# Reading an antibody interface on a YscF-family needle protein

Target, a type III secretion system protein of the YscF family from Succinatimonas: MEISGSSFADMIKTGMDNMSEKAEQMKEKMANISSLDSTEDQQAALLEMQFEMGQYNAVMELTANLVKSLSESIKSISQKVS

Starting design, an antibody Fv with chains VH and VL: VH: QVQLQESGPGLVKPSETLSLTCTVSGGSISSGISNWGWIRQPPGKGLEWIGSISKSGITNYNPSLKSRVTISVDTSKNQFSLKMNSMTAADTAVYYCARDKRRRKKDKGKSGYNYFAYWGQGTLVTVSS VL: QSALTQPPSVSGAPGQRVAISCTGSSAIIVNLRYVHWYQQLPRTAPKLLIYGNDERPSGVPDRFSGSQSGTSASLVITGLQPEDEADYFCQSFNLLLFTEVFGTGTKVTVL

The two are predicted to dock like this:
């Protein structure tokens, strides 16, 4: 399968936009933790955030790999022209 | 054992809003860290994830449906709900609610994952005039 | 643009082994982590069969097993039984979109 450099750039942008949206949701929830009724509720919310952070990190890793792929694609095009 | 039951109208007119509720029993939405999801299946077709919500309100939606879908949770009633605007004949499907459990592998170097551990029986929604 | 592709059907005689593949359309876009499997008997809701690539929930017979390598996963049914005739769906997560993705589904027929 052939993927163009602009296709990688679009995927990177999509990944970054989705990470930004997730981060904003997480920040909003963290700001409200102290207003929860009990320590048990606060602990459950923090466990939820740990899982969300794990998912966020997985998307960050994917996005980093896409940037690397884009860089390699650009190098391949440059070598052909020379 | 956690049980889920969908409720709502079986018939919706074109352009109107679908409203479904999932009632959870045998467990509490407010305990733990599960997500709560909606999945649909057109007759004779495959499964399509609509969206999910955590008890704290973190949502993920299928991008193809996001502009017309809202999922909400009411922990006091132990329920979560789906609203889908601008219904068309293409939206005719069985709608399932599901508990989306979160887990980590024993090898702690990896991020967690989630899967739909418990499903409701499903409710057929027909979009017709 | 299906995210997870499965064969439309597989078949086997009672006692035989069948395997169902689940393949991502691109390793970069889809499913770098974990695959789950669901069994859907005729006119019923899907039921969890395998989670986390290879874990069986309580009550699922050990003749069902799963594995994952790269962008491909497999569900294997050994000792095929008539009651295994059903639709089977794989499922994973699209990291780019933050979305749950189901496979296209496979009908297992017991001959």
């Amino acid at each position: 399968m052939e993927i163009s450099g602009s296709s990688f750039a679009d995927m990177i942008k999509t990944g970054m936009d989705n990470m930004s949206e997730k981060a904003e949701q997480m920040k909003e929830k963290m700001a409200n933790i102290s207003s929860l009724d009990s320590t048990e509720d606060q602990q459950a919310a923090l466990l939820e955030m740990q899982f969300e952070m794990g998912q966020y990190n997985a998307v960050m890793e994917l996005t980093a790999n896409l940037v690397k792929s884009l860089s390699e694609s650009i190098k391949s095009i440059s070598q052909k022209v020379s | 054992q956690v049980q889920l039951q969908e409720s709502g109208p079986g018939l919706v007119k074109p352009s109107e809003t679908l409203s479904l509720t999932c009632t959870v029993s045998g467990g509490s939405i407010s305990s733990g860290i599960s997500n709560w999801g909606w999945i649909r299946q057109p007759p004779g077709k495959g499964l399509e994830w609509i969206g999910s919500i955590s008890k704290s309100g973190i949502t993920n939606y299928n991008p193809s449906l996001k502009s017309r879908v809202t999922i909400s949770v009411d922990t006091s009633k132990n329920q979560f709900s789906l609203k889908m605007n601008s219904m068309t004949a293409a939206d005719t499907a069985v709608y399932y609610c599901a508990r989306d459990k979160r887990r980590r592998k024993k090898d702690k170097g990896k991020s967690g994952y989630n899967y739909f551990a418990y499903w409701g029986q499903g409710t057929l929604v027909t979009v017709s005039s | 643009q299906s995210a997870l592709t499965q064969p439309p059907s597989v078949s086997g005689a009672p006692g035989q082994r069948v395997a169902i593949s689940c393949t991502g359309s691109s390793a970069i876009i889809v499913n770098l982590r974990y695959v789950h499997w669901y069994q859907q008997l005729p006119r019923t809701a899907p039921k969890l069969l395998i989670y986390g690539n290879d874990e069986r929930p309580s009550g699922v017979p050990d003749r069902f097993s799963g594995s994952q390598s790269g962008t491909s996963a497999s569900l294997v049914i050994t000792g095929l039984q008539p009651e295994d005739e059903a639709d089977y769906f794989c499922q994973s997560f699209n990291l780019l979109l933050f979305t749950e993705v189901f496979g296209t589904g496979t009908k297992v027929t017991v001959l």

Proteins of this family build the needle of the bacterial type III secretion system. The site is almost entirely helical and mixes charged residues (Glu21, Lys22, Lys29, Asp41, Glu48, Glu52) with nonpolar ones (Met11, Ala44, Phe51, Val59, Leu62). In the starting model, VH lies mainly over target residues 21 to 54, while VL covers Met11 to Lys22 and Gln55 to Leu66. Binder numbering runs sequentially along each chain.

Structures and outcomes alike are computer predictions, and no experiment has checked them. Each variant is compared with the working design, the best one so far.

## 1. VH S56R and VL L96M

Q: VH Ser56, in CDR-H2, hydrogen-bonds to target Glu48 and, through its backbone, to Lys29. VL Leu96, in CDR-L3, nestles among Met11, Thr14, Gly15 and Leu62, with a backbone hydrogen bond to Asn18. What happens when they become arginine and methionine together?

A: The variant is inferior by the score, so the starting design remains the working design. The model cannot place either new side chain reliably, so the contacts give no explanation, and the two mutations cannot be judged separately.

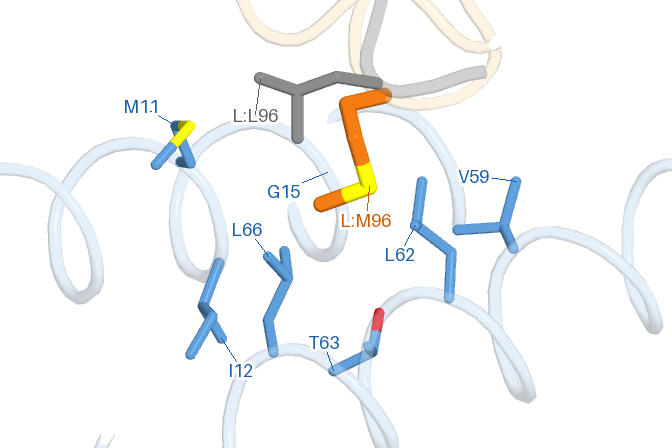
Close-up of VL L96M, with the old side chain gray, the new one orange and target residues blue, among them Met11, Gly15 and Leu62. Dashes in these pictures mark polar contacts in a single prediction; the description keeps to bonds found in a majority of the models.

## 2. VL L97E

Q: VL Leu97, next door in CDR-L3, only grazes target Thr14 and Asn18. Does an acidic side chain serve better here?

A: This variant is superior by the score, and Glu97 is carried forward. Yet Glu97 merely brushes Asn18, and VH Ser111 loses its contact with Gly54. The modelled contacts do not explain the gain.

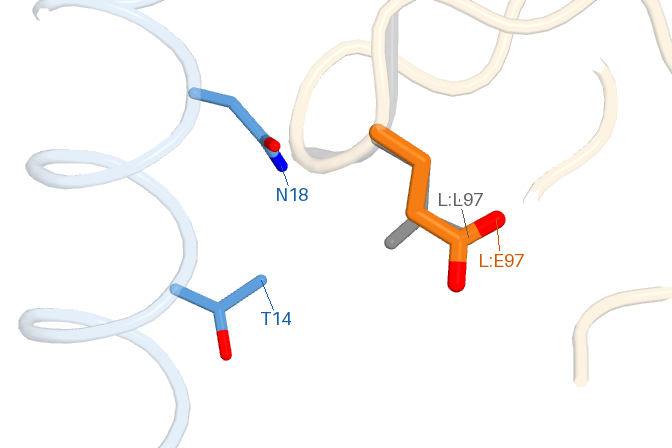
Close-up of VL L97E near target Thr14 and Asn18.

## 3. VH G57L and VH G109Y

Q: VH Gly57, in CDR-H2, lies at the edge of contact with target Gln25, and VH Gly109, in CDR-H3, has no lasting contact. Can two larger side chains find something to hold?

A: By the score, the pair is inferior to the working design, and both glycines stay. Neither Leu57 nor Tyr109 settles against the target. VH Lys55 gains a salt bridge with Asp41 and VL Leu95 meets Val59, but these do not rescue the variant. Perhaps the added bulk brings a cost without a contact to repay it.

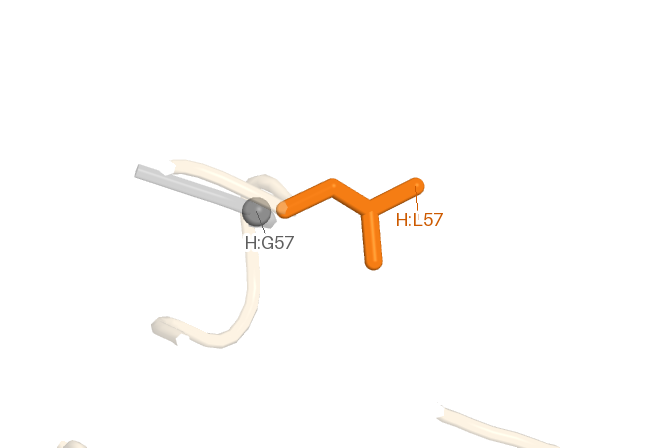
Close-up of VH G57L, where no target residue is close enough to be drawn.

## 4. VL I28Y

Q: VL Ile28, in CDR-L1, rests against target Ile3 in the working design. How does a larger, aromatic side chain with a hydroxyl compare?

A: The two are level by the score, so the working design keeps Ile28. Tyr28 leaves Ile3 and lightly meets Asp10 and Met11, while VL Leu95 gains contact with Val59. One modest set of contacts seems to replace another.

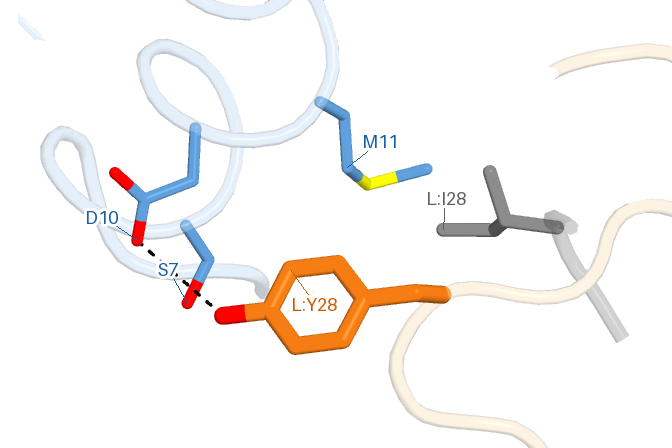
Close-up of VL I28Y, with the old binder laid onto the new pose, near target Ser7, Asp10 and Met11.

## 5. VH R102Y

Q: VH Arg102, in CDR-H3, lies along target Phe51 and forms a salt bridge with Glu52. Can tyrosine, aromatic but uncharged, take over?

A: Far inferior by the score, this variant is dropped and Arg102 stays. Tyr102 has no dependable modelled position, so its contacts cannot be read. What is certain is that tyrosine lacks the positive charge that pairs with Glu52, a likely part of the loss.

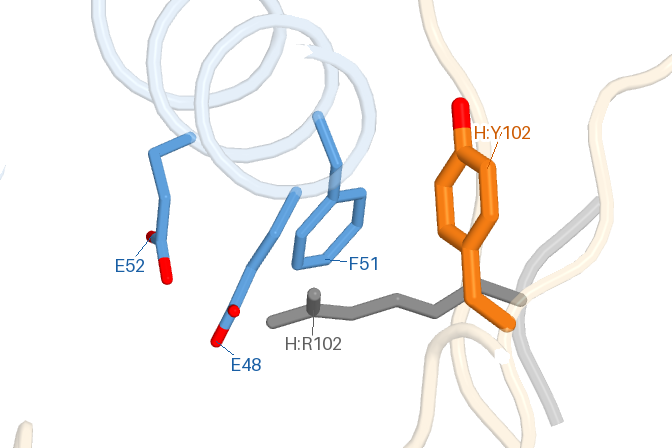
Close-up of VH R102Y near target Glu48, Phe51 and Glu52.

## 6. VH I58L and VH R102S

Q: VH Ile58, in CDR-H2, sits against target Lys29 and Glu52, and VH Arg102 again holds Phe51 and Glu52. What if the first becomes leucine while the second shrinks to serine?

A: The double variant is far inferior by the score, and neither mutation is kept. Leu58 touches Gln25, Lys29 and Glu52; Ser102 keeps Phe51 but not the salt bridge. New contacts from VH Thr59 to Gln25, and from VH Asn114 to Phe51 and Gln55, do not compensate. The missing charge pair may contribute, though the mutations are not separated here.

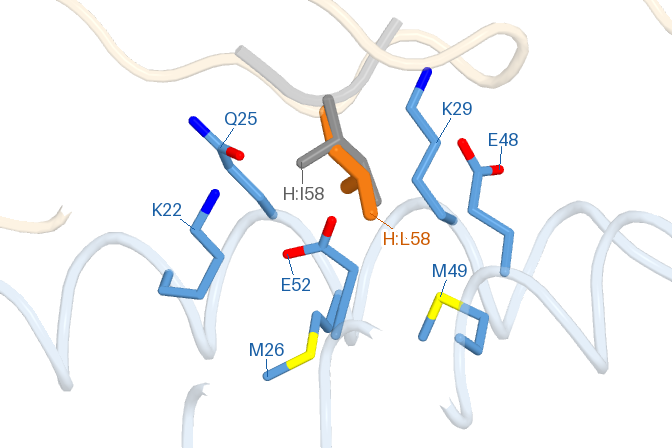
Close-up of VH I58L near target Gln25, Lys29, Met49 and Glu52.

## 7. VH K55R

Q: VH Lys55, in CDR-H2, skims target Ala44 and Glu48. Does it matter which positively charged side chain stands here?

A: It does in the model: arginine is superior by the score and joins the working design. Arg55 forms a salt bridge with Asp41 and lies against Ala44. Opposite charges meeting at Asp41 are a reasonable explanation.

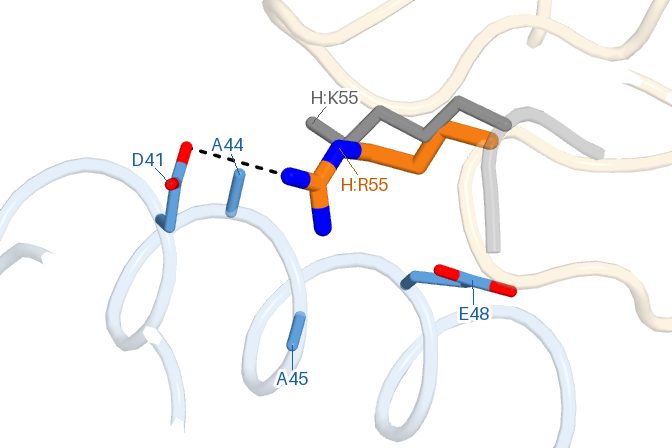
Close-up of VH K55R near target Asp41, Ala44 and Glu48.

## 8. VH R102L

Q: VH Arg102 still contacts target Phe51 and pairs with Glu52. Could leucine, wholly nonpolar, do as well beside Phe51?

A: Leucine is inferior by the score, and Arg102 remains. Leu102 does touch Phe51, but it cannot pair with Glu52. Contacts from VH Ile33 to Phe51, Ser54 to Glu48 and Ile58 to Glu52 also disappear. Losing the charge pair probably outweighs keeping the nonpolar contact.

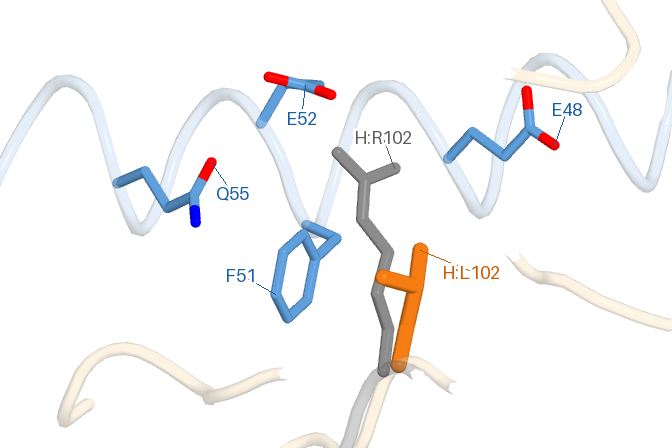
Close-up of VH R102L near target Phe51, Glu52 and Gln55.

## 9. VH S56H

Q: VH Ser56 contacts target Lys29, partly through a backbone hydrogen bond, and hydrogen-bonds to Glu48. What does a larger histidine do in its place?

A: By the score, histidine is far inferior, so Ser56 stays. His56 turns up against Ala45, without the contacts to Lys29 and Glu48, and VH Ile33 also loses Glu48. The larger side chain may not fit where serine does.

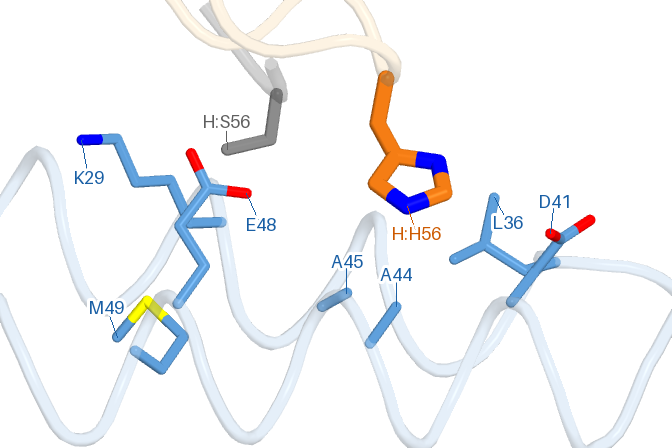
Close-up of VH S56H near target Lys29, Ala45 and Glu48.

## 10. VH S54G and VH S111A

Q: VH Ser54, in CDR-H2, hydrogen-bonds to target Glu48. VH Ser111, in CDR-H3, lies loosely near Gly54, Gln55 and Ala58. Can both lose their hydroxyls?

A: The pair is superior by the score, and both mutations enter the working design. Gly54 only skirts Glu48, but the backbone of VH Arg55 now hydrogen-bonds to that residue, and Ala111 sits firmly against Gln55. These new contacts may offset the lost hydrogen bond; which mutation matters more is unknown.

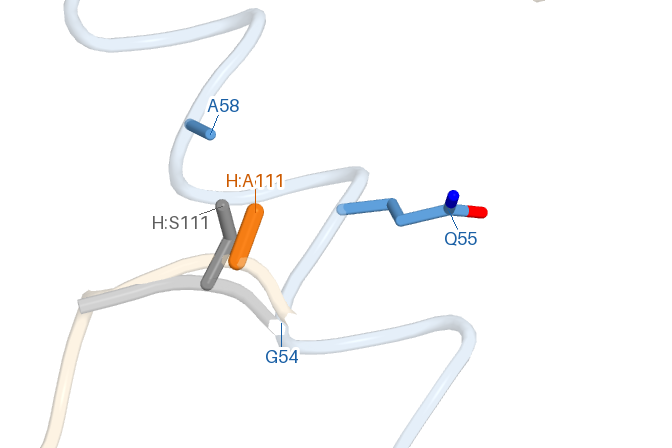
Close-up of VH S111A near target Gly54, Gln55 and Ala58.

## 11. VH R102S

Q: VH Arg102 keeps its contact with target Phe51 and its salt bridge with Glu52. How does serine fare there without a partner mutation?

A: Serine alone is inferior by the score, and arginine is retained. Ser102 still reaches Phe51, but the charge pair is gone, as is VL Phe93's contact with Gln55. Backbone hydrogen bonds from VH Thr59 to Lys22 and VH Gly112 to Gln55, plus contact between VH Asn114 and Phe51, are apparently not enough to make up for it.

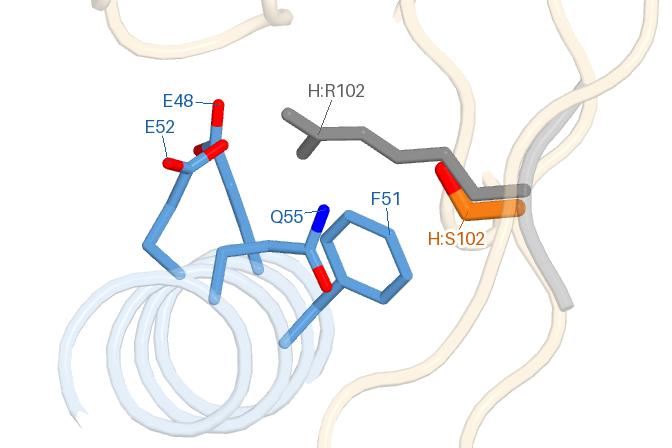
Close-up of VH R102S near target Phe51, Glu52 and Gln55.

## 12. VL F98Y

Q: VL Phe98, in CDR-L3, sits among target Asn18, Lys22, Gln55 and Val59. Does adding a hydroxyl to the ring change much?

A: Phenylalanine and tyrosine are level by the score, and Phe98 stays. Tyr98 holds Asn18, Lys22 and Val59 but leaves Gln55, as does VL Phe93. VH Thr59 and Gly112 gain backbone hydrogen bonds to Lys22 and Gln55. The retained aromatic ring likely preserves most of the contact.

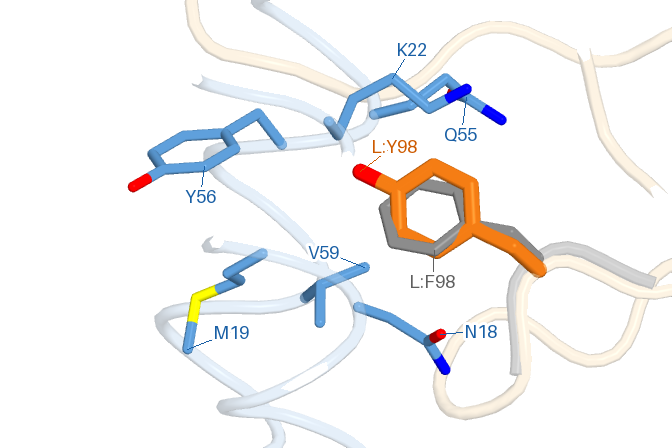
Close-up of VL F98Y near target Asn18, Lys22, Gln55 and Val59.

## 13. VH I58V

Q: VH Ile58 now spans target Gln25, Lys29, Met49 and Glu52. Is valine, also nonpolar but slightly smaller, a safe exchange?

A: Valine is far inferior by the score, and Ile58 stays. Val58 reaches only Lys29. VH Ile33 loses Glu48, and Ser56 loses its contacts with Lys29; VL Leu95's new contact with Val59 does not balance this. The smaller side chain probably fills the site less well.

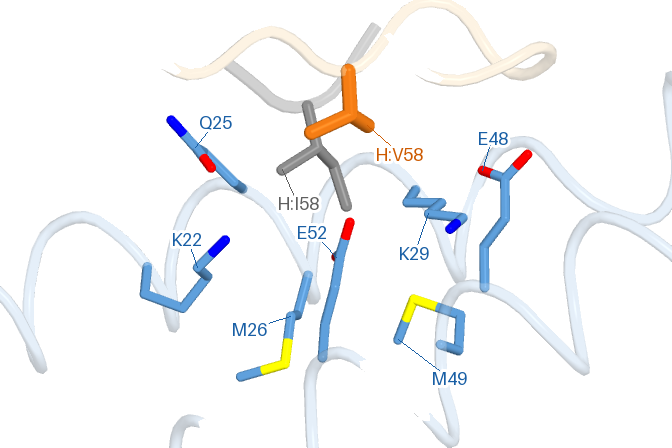
Close-up of VH I58V near target Gln25, Lys29, Met49 and Glu52.

## 14. VH I58N

Q: At the same VH Ile58, with the same four target neighbours, what does a polar asparagine do?

A: Asparagine is inferior by the score and is not adopted. Asn58 keeps only Lys29, and nearby backbone hydrogen bonds vanish: Ser56 to Lys29 and Glu48, and Thr59 to Gln25. A polar side chain seems a poor substitute for isoleucine's nonpolar surface. Why valine falls further is not clear from the contacts.

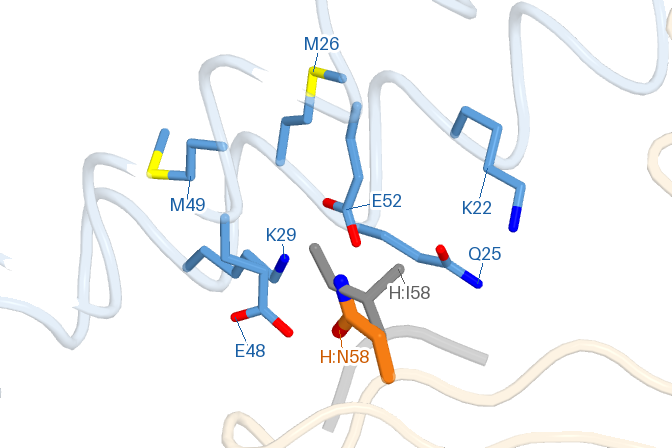
Close-up of VH I58N near target Gln25, Lys29, Met49 and Glu52.

## 15. VH S56G and VL L96G

Q: VH Ser56 holds target Lys29 and Glu48, and VL Leu96 fills a spot among Met11, Thr14, Gly15 and Leu62. What remains if both side chains are removed?

A: This variant is far inferior by the score, and both residues stay. Gly56 drifts to faint contact with Leu36, Asp41, Ala44 and Ala45. Gly96 keeps its backbone hydrogen bond to Asn18 but none of leucine's nonpolar contacts. Lost side-chain contact on both chains is a plausible cause, in unknown proportions.

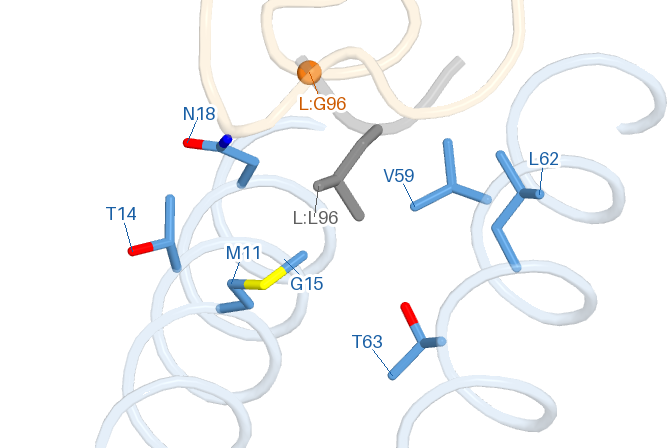
Close-up of VL L96G near target Met11, Thr14, Gly15 and Leu62.

## 16. VH R102Q

Q: Glutamine is polar, fairly long and uncharged. Can it stand in for VH Arg102 beside target Phe51 and Glu52?

A: No: glutamine is far inferior by the score, and Arg102 remains. Gln102 touches Phe51 without the salt bridge to Glu52, and VH Ile33 loses Glu48 and Phe51. VH Arg104 does gain Leu47. Polarity without charge appears insufficient, though the contacts do not show why serine falls less.

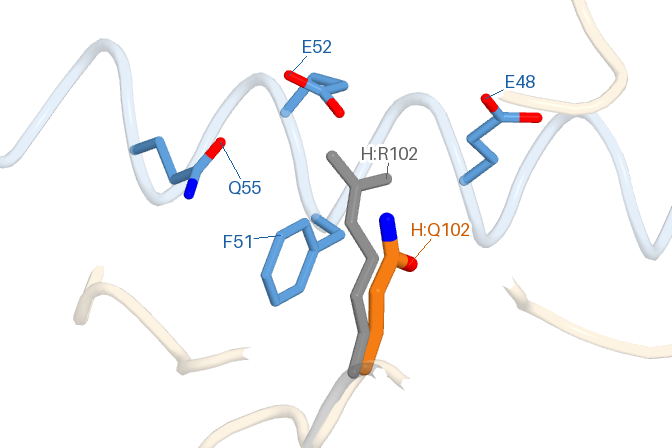
Close-up of VH R102Q near target Phe51, Glu52 and Gln55.

## 17. VH S30G and VH S56Y

Q: VH Ser30, in CDR-H1, comes just within reach of target Asp41 and Ala44, while VH Ser56 holds Lys29 and Glu48. What if the first becomes glycine and the second a large tyrosine?

A: Together they are inferior by the score, so both serines stay. Gly30 has no lasting contact. Tyr56 gathers many: Leu36, Asp41, Ala44, Ala45 and Glu48, including hydrogen bonds to Asp41. But it gives up Lys29, VH Arg55 leaves Ala44, and VL Phe93 leaves Gln55. New contacts may simply displace useful ones; the blame cannot be divided.

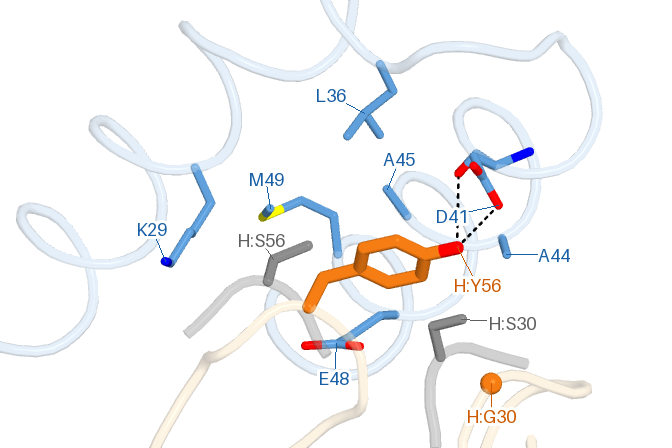
Close-up of VH S56Y and S30G near target Lys29, Asp41, Ala45 and Glu48.

## 18. VH I58T and VL I29P

Q: VH Ile58 still covers target Gln25, Lys29, Met49 and Glu52, and VL Ile29, in CDR-L1, rests on Met11. How do threonine and proline compare?

A: The pair is inferior by the score, and neither mutation is kept. Thr58 hydrogen-bonds to Lys29 but loses the broader contact, and Pro29 leaves Met11. Backbone hydrogen bonds from VH Ser56 and Thr59 also go, while VL Leu95 gains Val59. Reduced nonpolar contact on both chains fits the result, without separating the two.

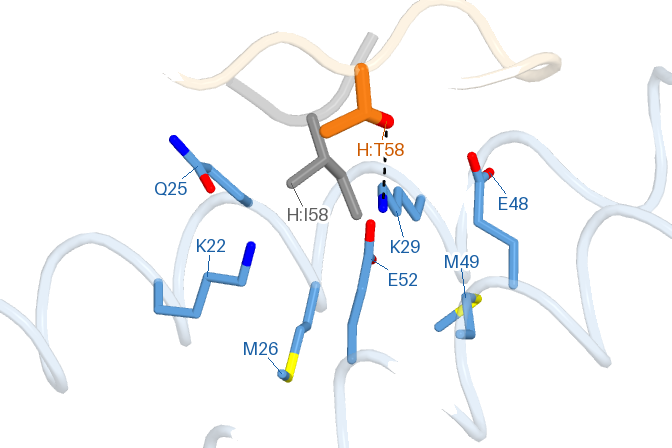
Close-up of VH I58T near target Gln25, Lys29, Met49 and Glu52.

## The design that stands at the end

The overall best is the working design reached with VH S54G and S111A, which also carries VL L97E and VH K55R. It is far superior by the score to the starting design, and its modelled interface is held with moderate confidence.

Final design, VH and VL: VH: QVQLQESGPGLVKPSETLSLTCTVSGGSISSGISNWGWIRQPPGKGLEWIGSIGRSGITNYNPSLKSRVTISVDTSKNQFSLKMNSMTAADTAVYYCARDKRRRKKDKGKAGYNYFAYWGQGTLVTVSS VL: QSALTQPPSVSGAPGQRVAISCTGSSAIIVNLRYVHWYQQLPRTAPKLLIYGNDERPSGVPDRFSGSQSGTSASLVITGLQPEDEADYFCQSFNLLEFTEVFGTGTKVTVL

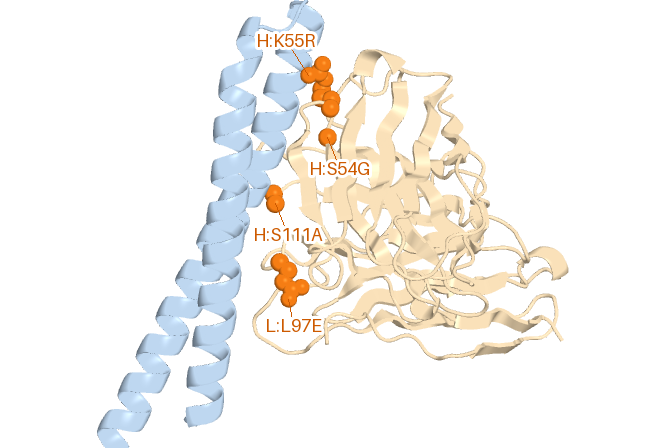
The whole final complex, with the target pale blue, the binder pale orange, and the side chains that differ from the start shown as orange spheres.

## What this target wants from a binder

The predictions favor a positive charge at VH 102, where arginine contacts target Phe51 and pairs with Glu52. Tyrosine, leucine, serine and glutamine all rank lower, so keeping Phe51 alone is not enough. At VH 55, arginine is preferred to lysine, with a salt bridge to Asp41.

VH 58 favors isoleucine, whose nonpolar side chain spans Gln25, Lys29, Met49 and Glu52. Valine and asparagine both rank lower on their own; leucine and threonine do so only alongside other mutations. VH 56 favors small, polar serine beside Lys29 and Glu48. Histidine fails there alone, while arginine, glycine and tyrosine fail in pairs, so their share is less certain.

On VL, an aromatic ring suits position 98, with or without a hydroxyl. Leucine at 96 has a nonpolar setting around Met11 and Leu62, but it is tested only in pairs. Position 28 accepts isoleucine or tyrosine, and glutamate is favored at 97 for reasons the contacts leave open. Glycine at VH 54 and alanine at VH 111 are favored as a pair.

The things to avoid, by these predictions, are giving up the charge at VH 102, trimming VH Ile58, and enlarging VH Ser56. Bulk at VH 57 and 109 also looks unhelpful, though only as a pair. Above all, a new contact is no guarantee of a better rank: several lower-ranked variants gain contacts while losing established ones.